# Editing a minibinder against peroxynitrite isomerase

An arginine projecting from a loop marked the site on peroxynitrite isomerase from Mycobacterium sp. In the starting model, it met both an aromatic ring and an aspartate of an 83-residue minibinder.

Target sequence: MTAPQEPEDAAGSIFSTSGDRAVADAAERAKVTASRNIPVFDDLPLPADTANLRKGVDFNDALLALLPLVGVWRGEGEGRGPHGDYRFGQQIVVSHDGGDYLNWEARSWRLTESGEYDRVGLRETGFWRFVSDPADPSESQAIELLLAHSAGYIELFYGHPRNQSSWELVTDALARSKSGMLVGGAKRLYGIVEGGDLAYVEERVDADGGLVPHLSARLARYVG

Starting binder: GITYEIQEKKGKVIVIFFDEDDNIIFVFVFPKNVDDEDLLEETLEMVRSFLENQFGEDDDDEDSESARLFRELEPPLLRALRS

The two are predicted to dock like this:
């Protein structure tokens, strides 16, 4: 009787049953939730983000100089790293919710020389803003691009549209976490090129203080 | 074939081109109230050149599909740019 009956009958059964019940309840919850992922939100009191100019809320008039950037863009590029040149794939989502800011999310992955997936690349995400500077009336408007990088640093770009389909940016400020990657300032040129692709080049200050080529890419419009 | 939409927004003229499946293939954003004739010509040439490239056509072919589409869109575009 002693230990086997009492643990099995009262105390042991209660502890065993309680632990087994908690595991079973967790397993049943997992069956219901396992397929869930980031939802399309239609029950929030907020407009949904859109990367499609034909759907969702109206684009904010203050951002019209940035309008051609809106879309889901996919393609490939080349980079220069500490171990030589490399290829990468990239997706950039440029979306809005009607606010006076433009969402930017870029995901990349490294490619082998043969063009096959190699490994996950770096991410950057943030907001484009387009602001007036009344203290300089000779400038129509200026671009701010605020980015957080998965490599552990933040970067503020300042720039201007070059024309109706291209935008030039330079690093205005950098900050990093204690574990973040140390990078120099950069210059980026984005453009919608012949055929409607988004293309860009980035130069970045290296350890010797020179502004050198770092990235270039060309991405086709996947959603727009 | 390729279709288009011209929109007038605060201070801007927007020209959007679509493919046969109604997907956006290009977006232009131009200033409004353009009085400079050289700027108007430059703007129109930009759109014409885009259409020629989209159809893979020579800019000397006046019977081309791009030329016909440009002639259709030019009057409303010019009116919007000047407004």
């Amino acid at each position: 009787m002693t230990a086997p009956q009492e643990p099995e009958d009262a105390a042991g059964s209660i502890f065993s049953t309680s632990g087994d019940r908690a595991v079973a309840d967790a397993a049943e919850r997992a069956k219901v939730t396992a397929s869930r992922n980031i939802p399309v939100f239609d029950d929030l009191p907020l407009p949904a983000d859109t990367a499609n100019l034909r759907k969702g809320v109206d684009f904010n008039d203050a951002l019209l100089a940035l309008l051609p950037l809106v879309g889901v863009w996919r393609g490939e590029g080349e980079g220069r790293g500490p171990h030589g040149d490399y290829r990468f794939g990239q997706q950039i989502v440029v979306s809005h919710d009607g606010g006076d800011y433009l969402n930017w999310e870029a995901r990349s992955w490294r490619l082998t020389e043969s063009g096959e997936y190699d490994r996950v690349g770096l991410r950057e995400t943030g907001f484009w803003r387009f602001v007036s500077d009344p203290a300089d009336p000779s400038e129509s408007q200026a671009i701010e691009l605020l980015l957080a990088h998965s490599a552990g640093y933040i970067e503020l770009f300042y720039g201007h549209p070059r024309n109706q389909s291209s935008w030039e940016l330079v690093t205005d400020a950098l900050a990093r976490s204690k574990s973040g990657m140390l990078v120099g300032g950069a210059k980026r040129l984005y453009g919608i090129v012949e055929g409607g692709d988004l293309a860009y080049v980035e130069e970045r200050v290296d350890a010797d203080g020179g502004l050198v080529p770092h990235l270039s890419a060309r991405l086709a419009r996947y959603v727009g | 074939g390729i279709t288009y939409e011209i929109q007038e927004k605060k201070g801007k003229v927007i020209v959007i081109f679509f493919d046969e499946d109604d997907n956006i293939i290009f977006v232009f954003v131009f200033p409004k109230n353009v009085d400079d004739e050289d700027l108007l010509e430059e703007t129109l040439e930009m759109v014409r050149s885009f259409l020629e490239n989209q159809f893979g056509e020579d800019d000397d072919d006046e019977d081309s599909e791009s030329a016909r589409l440009f002639r259709e869109l030019e009057p409303p575009l010019l009116r919007a740019l000047r407004s």

That target residue was Arg54. The binder's second and third strands also lay against a nonpolar patch formed by target Leu64, Leu67 and Pro68. All structures were modelled and all binding effects predicted from them, with nothing measured. Each mutant was made from, and compared with, the working design, meaning the best binder up to that point.

## p.Ile25Thr and p.Asn53Asp

Binder Ile25, on strand 3, had no steady target contact, and Asn53, on helix 1, grazed target Glu194. Predicted recognition of the target was poorer in this mutant than in the starting design. No reliable pose emerged, so contacts could not explain the loss.

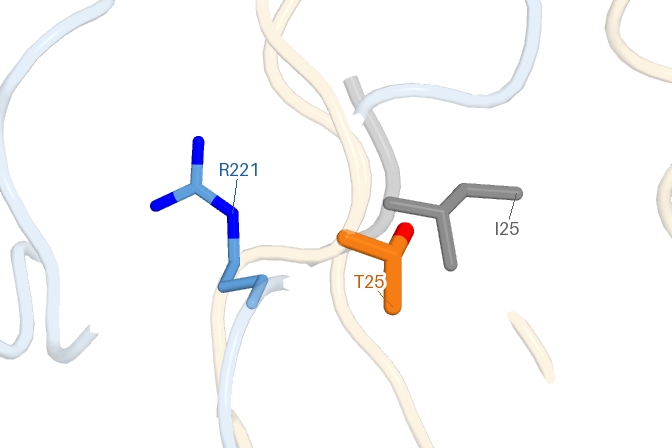
The p.Ile25Thr edit near target Arg221, with the old side chain gray, the new one orange and the target blue. The close-ups each come from a single predicted structure, whose polar contacts are dashed; some don't hold up in repeat predictions, and the text doesn't count them.

## p.Ile25Ser and p.Val27Lys

On binder strand 3, Ile25 lacked a steady partner, while Val27 rested on target Leu67 and Pro68. For binding, the pair was predicted to be detrimental. The mutant could not be placed with confidence. Burying lysine's charge against nonpolar residues was a plausible cost, though the serine may have contributed.

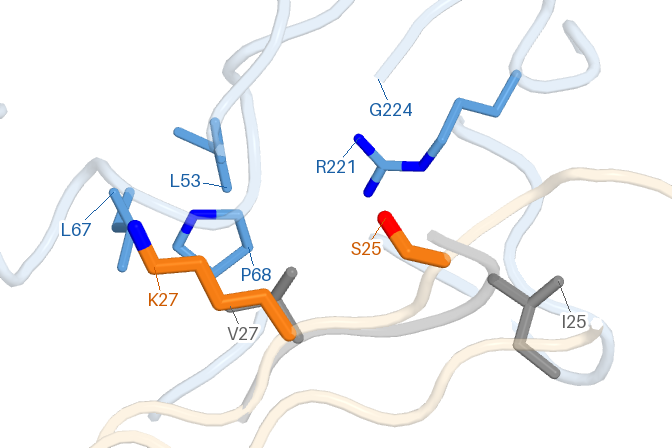
The p.Val27Lys and p.Ile25Ser edits, laid onto the earlier pose near target Leu67, Pro68 and Arg221.

## p.Val27Tyr and p.Val29Phe

Both binder valines lay against target Leu67 and Pro68. Relative to the working design, the aromatic replacements seemed to disfavor modelled complex formation. The binding geometry was uncertain, but the rings may have been too bulky for the space between strand and target.

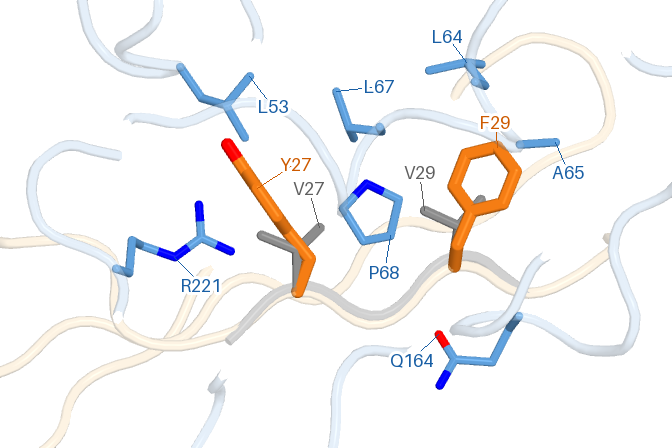
The p.Val27Tyr and p.Val29Phe edits, superimposed on the earlier pose near target Leu64, Leu67 and Pro68.

## p.Phe18Tyr and p.Asp22Arg

Binder Phe18, on strand 2, and Asp22, in the following loop, both touched target Arg54, the aspartate forming a salt bridge. With these edits, the binder's predicted hold stayed about the same, and neither was kept. Tyr18 preserved the packing, while Arg22 made a backbone hydrogen bond to Arg54 that perhaps offset the repulsion between their charges.

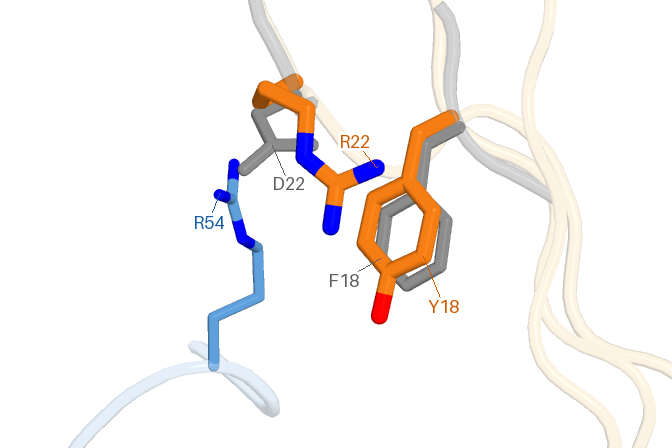
The p.Asp22Arg and p.Phe18Tyr edits beside target Arg54.

## p.Ile24Gln and p.Val27Asp

Binder loop residue Ile24 contacted target Leu53 and Arg221, and Val27 covered target Leu67 and Pro68. Computed recognition was poorer than in the working design, and no dependable pose was found. Both edits made nonpolar contact residues polar, which probably raised the cost of shedding water at the interface.

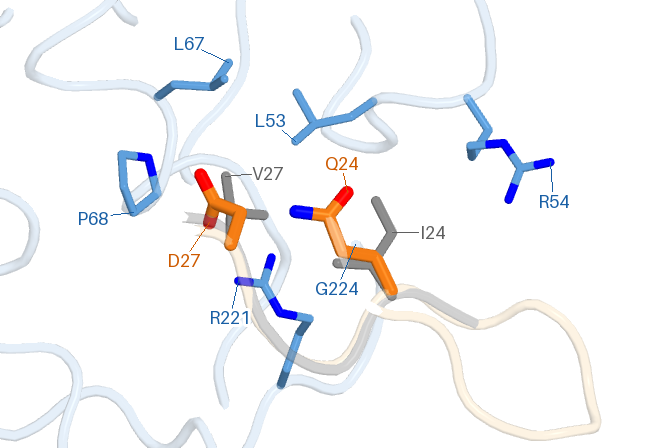
The p.Val27Asp and p.Ile24Gln edits, laid onto the earlier pose near target Leu53, Leu67, Pro68 and Arg221.

## p.Ile24Thr and p.Val27Ile

Binder Ile24, against target Leu53 and Arg221, again changed together with Val27, against target Leu67 and Pro68. For predicted binding the pair was beneficial, and this mutant became the working design.

Thr24 hydrogen-bonded to target Asn52 and the backbone of Leu53. Ile27 kept valine's contacts and also reached target Leu53. A small hydroxyl group likely suited the polar edge of the target loop, and an extra carbon could fill out the nonpolar patch, but their contributions were not separated here.

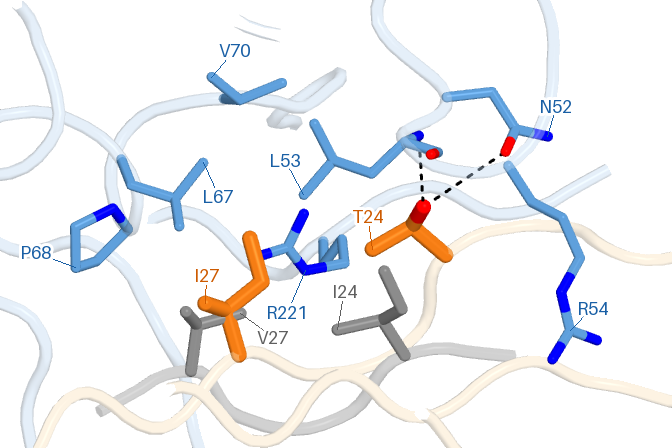
The p.Val27Ile and p.Ile24Thr edits with target Asn52, Leu53, Leu67 and Pro68.

## p.Ile16Leu and p.Phe26Gly

Binder Ile16, on strand 2, touched target Leu53, and Phe26, on strand 3, leaned on target Gly196. The edits seemed to favor modelled complex formation by a large margin, and both were carried forward.

Leu16 still met Leu53, while Gly26 only brushed target Arg221. Nearby, binder Ile25 gained a backbone hydrogen bond to Arg221, and Thr24 gained one to target Asn52. Removing the ring may have let the strand settle closer, although the leucine could also have helped.

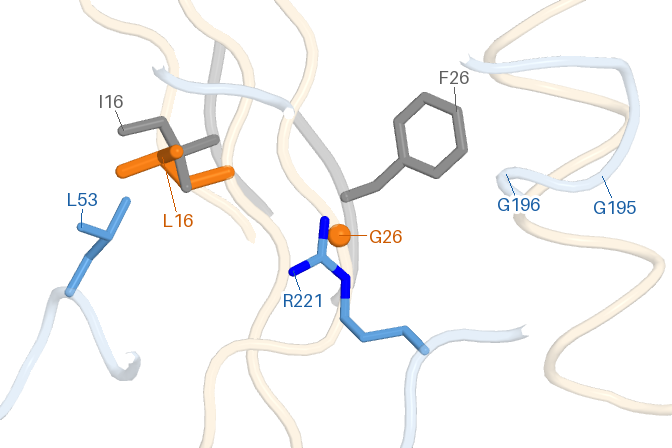
The p.Phe26Gly and p.Ile16Leu edits with target Leu53, Gly196 and Arg221.

## p.Asp22Ala and p.Ile27Val

Binder Asp22 formed a salt bridge with target Arg54, and Ile27 now touched target Leu53, Leu67, Pro68, Val70 and Arg221. With both side chains shortened, the predicted hold loosened. Ala22 kept a backbone hydrogen bond to target Asn52 but lost Arg54, and Val27 fell short of Val70 and Arg221. Either loss could have mattered.

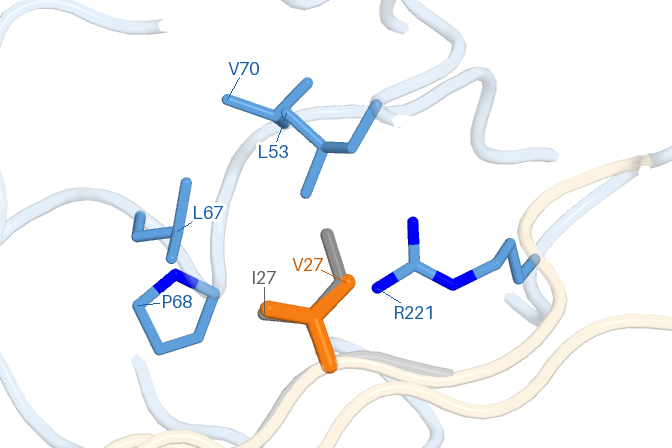
The p.Ile27Val edit among target Leu53, Leu67, Pro68, Val70 and Arg221.

## p.Gly26Asp and p.Phe30Asn

On binder strand 3, Gly26 lightly touched target Arg221, and Phe30 skimmed target Gln164. Predicted recognition was far poorer than in the working design. Both new residues made only glancing contacts, while binder Thr24 lost its packing against target Asn52, and Ile27 lost target Val70. A poorly accommodated carboxylate may have shifted the strand, though its effect was not isolated.

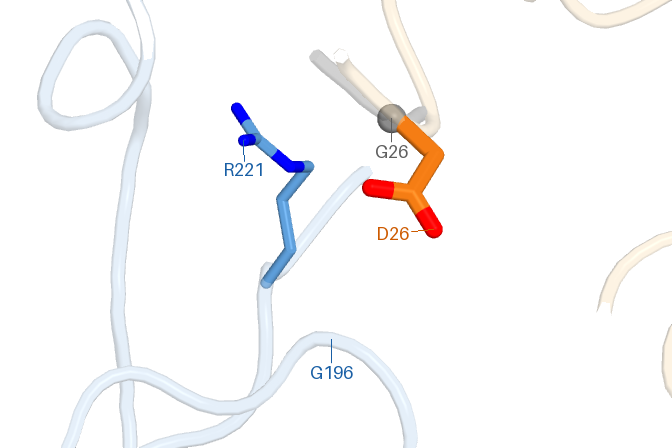
The p.Gly26Asp edit near target Gly196 and Arg221.

## p.Phe18Tyr and p.Ile27Tyr

Binder Phe18 lay against target Arg54, and Ile27 occupied the patch around target Leu67 and Val70. The pair was strongly detrimental to computed binding and gave no trustworthy pose. Because Tyr18 had appeared earlier in a neutral mutant, crowding by Tyr27 was the likelier cause.

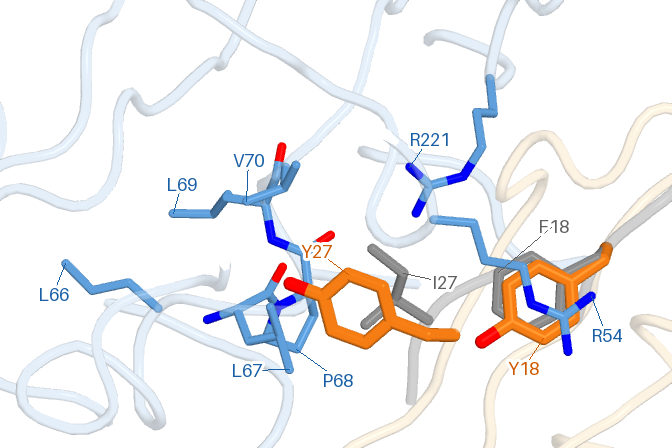
The p.Ile27Tyr and p.Phe18Tyr edits, overlaid on the earlier pose near target Arg54, Leu67, Pro68 and Val70.

## p.Leu16His and p.Ile27Met

Binder Leu16 and Ile27 shared target Leu53, with Ile27 also spanning the adjoining patch. Relative to the working design, these edits seemed to disfavor modelled complex formation sharply. The new contacts could not be assigned reliably. Histidine's polarity or methionine's longer, flexible chain might have disturbed the nonpolar cluster.

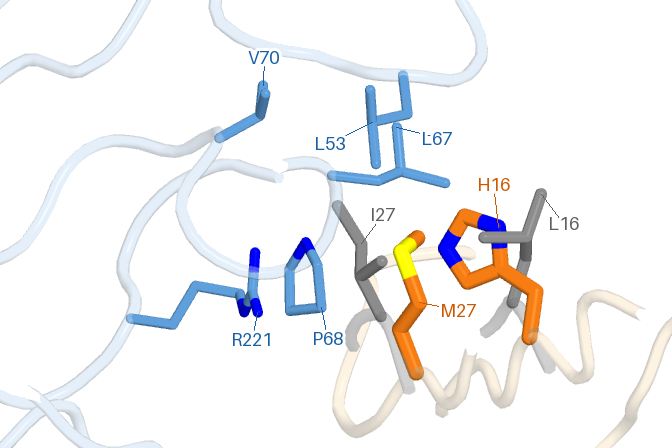
The p.Ile27Met and p.Leu16His edits with target Leu53, Leu67, Pro68 and Val70.

## p.Ile25Lys and p.Ser49Ala

Binder Ile25 touched target Val223 and made a backbone hydrogen bond to Arg221. On helix 1, Ser49 met target Glu194 and bonded to the Gly195 backbone. The predicted hold was essentially unchanged, and the working design stayed. Lys25 retained the bond to Arg221, while Ala49 made only faint contacts, suggesting that the lost side-chain interactions were dispensable or compensated.

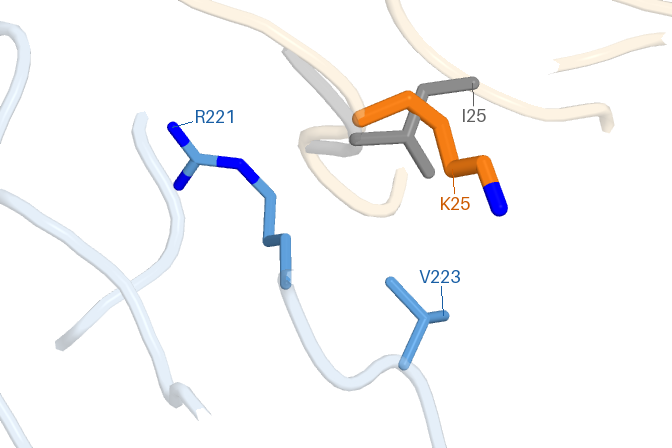
The p.Ile25Lys edit beside target Arg221 and Val223.

## p.Ile27His and p.Val29Tyr

Binder Ile27 and Val29 both covered target Leu67 and Pro68. Computed recognition of the target was far poorer in this mutant.

His27 nevertheless hydrogen-bonded to target Arg221 and the backbones of Leu67 and Gly224, and Tyr29 spread across target Leu64, Ala65, Pro68 and Gln164. These added contacts did not explain the result. Burying a polar ring may have cost more than its bonds repaid, and binder Lys12 and Asp22 also lost hydrogen bonds.

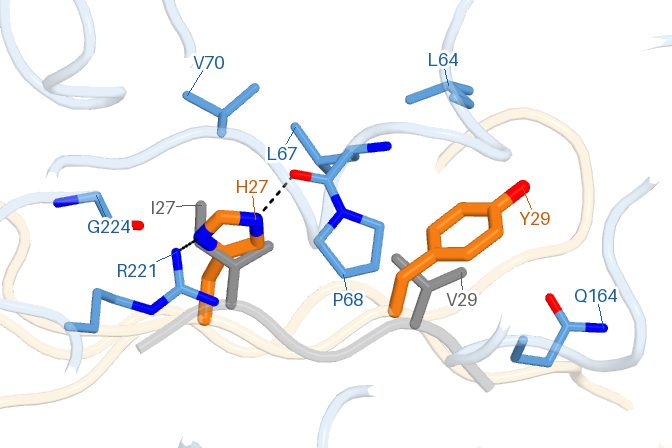
The p.Ile27His and p.Val29Tyr edits with target Leu64, Leu67, Pro68, Arg221 and Gly224.

## p.Lys10Gln and p.Leu16Met

Binder loop residue Lys10 rested on target Asp61 and Leu64, and Leu16 on target Leu53. For predicted binding the edits were neutral, and they were not retained. Gln10 kept Leu64 and hydrogen-bonded to the Asp61 backbone, while Met16 still touched Leu53. Each replacement apparently did much the same job as its predecessor.

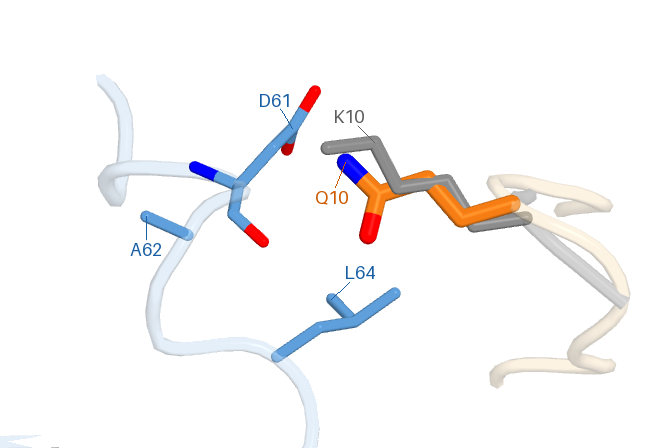
The p.Lys10Gln edit near target Asp61, Ala62 and Leu64.

## p.Lys12Trp and p.Phe18Arg

On binder strand 2, Lys12 touched target Leu64 and hydrogen-bonded to Gln164, while Phe18 lay on target Arg54. The edits seemed to disfavor modelled complex formation heavily.

Trp12 contacted target Ala65 instead, and Arg18 brought a positive charge beside Arg54. Binder Glu5 lost its salt bridge to that arginine, and Leu16 lost target Leu53. Repulsion, the bulky indole or both may have displaced the sheet.

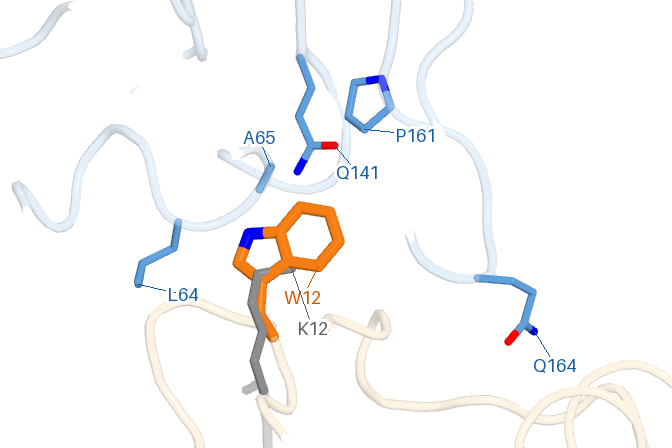
The p.Lys12Trp edit near target Leu64, Ala65 and Gln164.

## p.Glu5Gln and p.Ile25Tyr

Binder Glu5, on strand 1, paired with the charge of target Arg54, and Ile25 touched target Val223. With these edits present, the predicted hold loosened. Gln5 had no steady partner, and Tyr25 kept only the backbone bond to target Arg221. Since the neutral Lys25 mutant had also lost Val223, the missing salt bridge was a plausible cause, though tyrosine's bulk was not excluded.

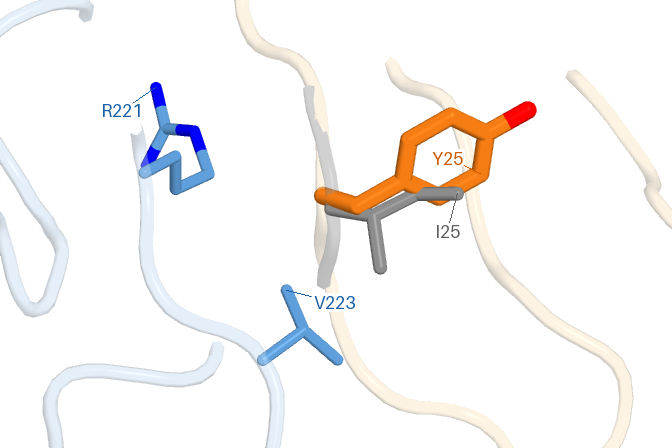
The p.Ile25Tyr edit beside target Arg221 and Val223.

## p.Pro31Ile and p.Glu52Arg

Binder Pro31, on strand 3, sat against target Gln164, while Glu52, on helix 1, had no persistent contact. Predicted recognition improved over the working design, and both edits were kept.

Ile31 made a backbone hydrogen bond to Gln164, which binder Phe30 and Thr43 now also engaged. Replacing proline restores a backbone NH, which may have enabled that bond. Arg52 only grazed target Glu194, but reversing the charge near that acid could also have helped.

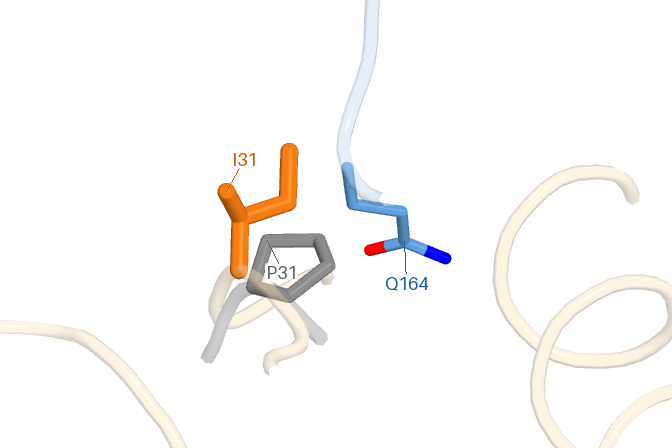
The p.Pro31Ile edit beside target Gln164.

## p.Gly26Ala and p.Phe50Lys

Binder Gly26 brushed target Arg221, and Phe50, on helix 1, skimmed target Gly195 and Gly196. The pair was detrimental to predicted binding and was dropped.

Ala26 still grazed Arg221, and Lys50 had no steady contact. Binder Ile25 lost its backbone bond to Arg221, and Ile27 lost target Val70. Even a methyl group may have lifted the strand, or losing the phenylalanine may have unsettled the helix.

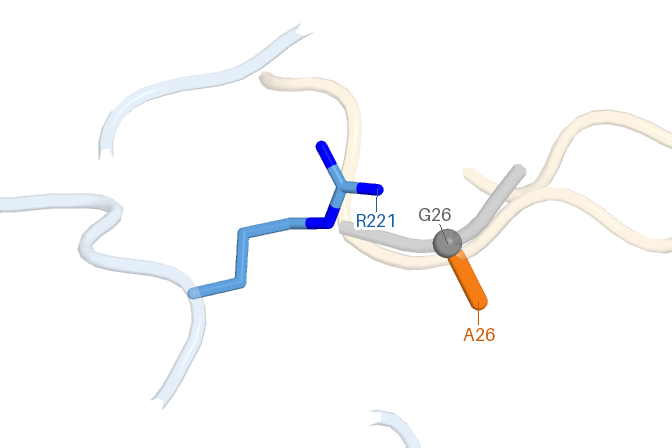
The p.Gly26Ala edit beside target Arg221.

## The final design and what the predictions favored

The best design carried p.Ile16Leu, p.Ile24Thr, p.Phe26Gly, p.Val27Ile, p.Pro31Ile and p.Glu52Arg. Its predicted binding ranked far above that of the start, and its interface was modelled with confidence.

Final binder: GITYEIQEKKGKVIVLFFDEDDNTIGIFVFIKNVDDEDLLEETLEMVRSFLRNQFGEDDDDEDSESARLFRELEPPLLRALRS

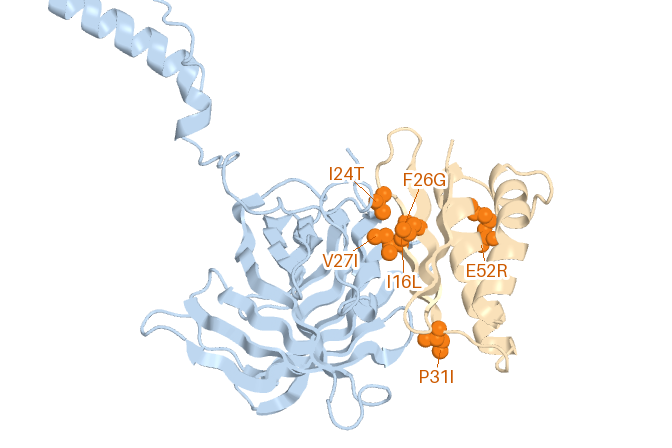
The whole final complex, with the target pale blue, the binder pale orange and side chains differing from the start as orange spheres.

The predictions favored a binder whose third strand lay close to the target, with backbone hydrogen bonds from positions 25 and 31 to target Arg221 and Gln164. Glycine at 26 and isoleucine in place of proline at 31 accompanied that arrangement. Aliphatic side chains covered the nonpolar patch, with binder Ile27 at its center, Val29 on target Leu67 and Pro68, and leucine or methionine at 16 on target Leu53.

Along the target loop, the favored design offered a small hydroxyl side chain at binder position 24 to target Asn52. It surrounded target Arg54 with an aromatic ring at 18 and acids at 5 and 22, although arginine at 22 was tolerated in one pairing.

Mutants ranked lower when they carried charged or aromatic residues at binder position 27, aromatics at 29, alanine or aspartate in place of Gly26, or arginine at 18. Because all edits came in pairs, these preferences for individual positions remained inferences.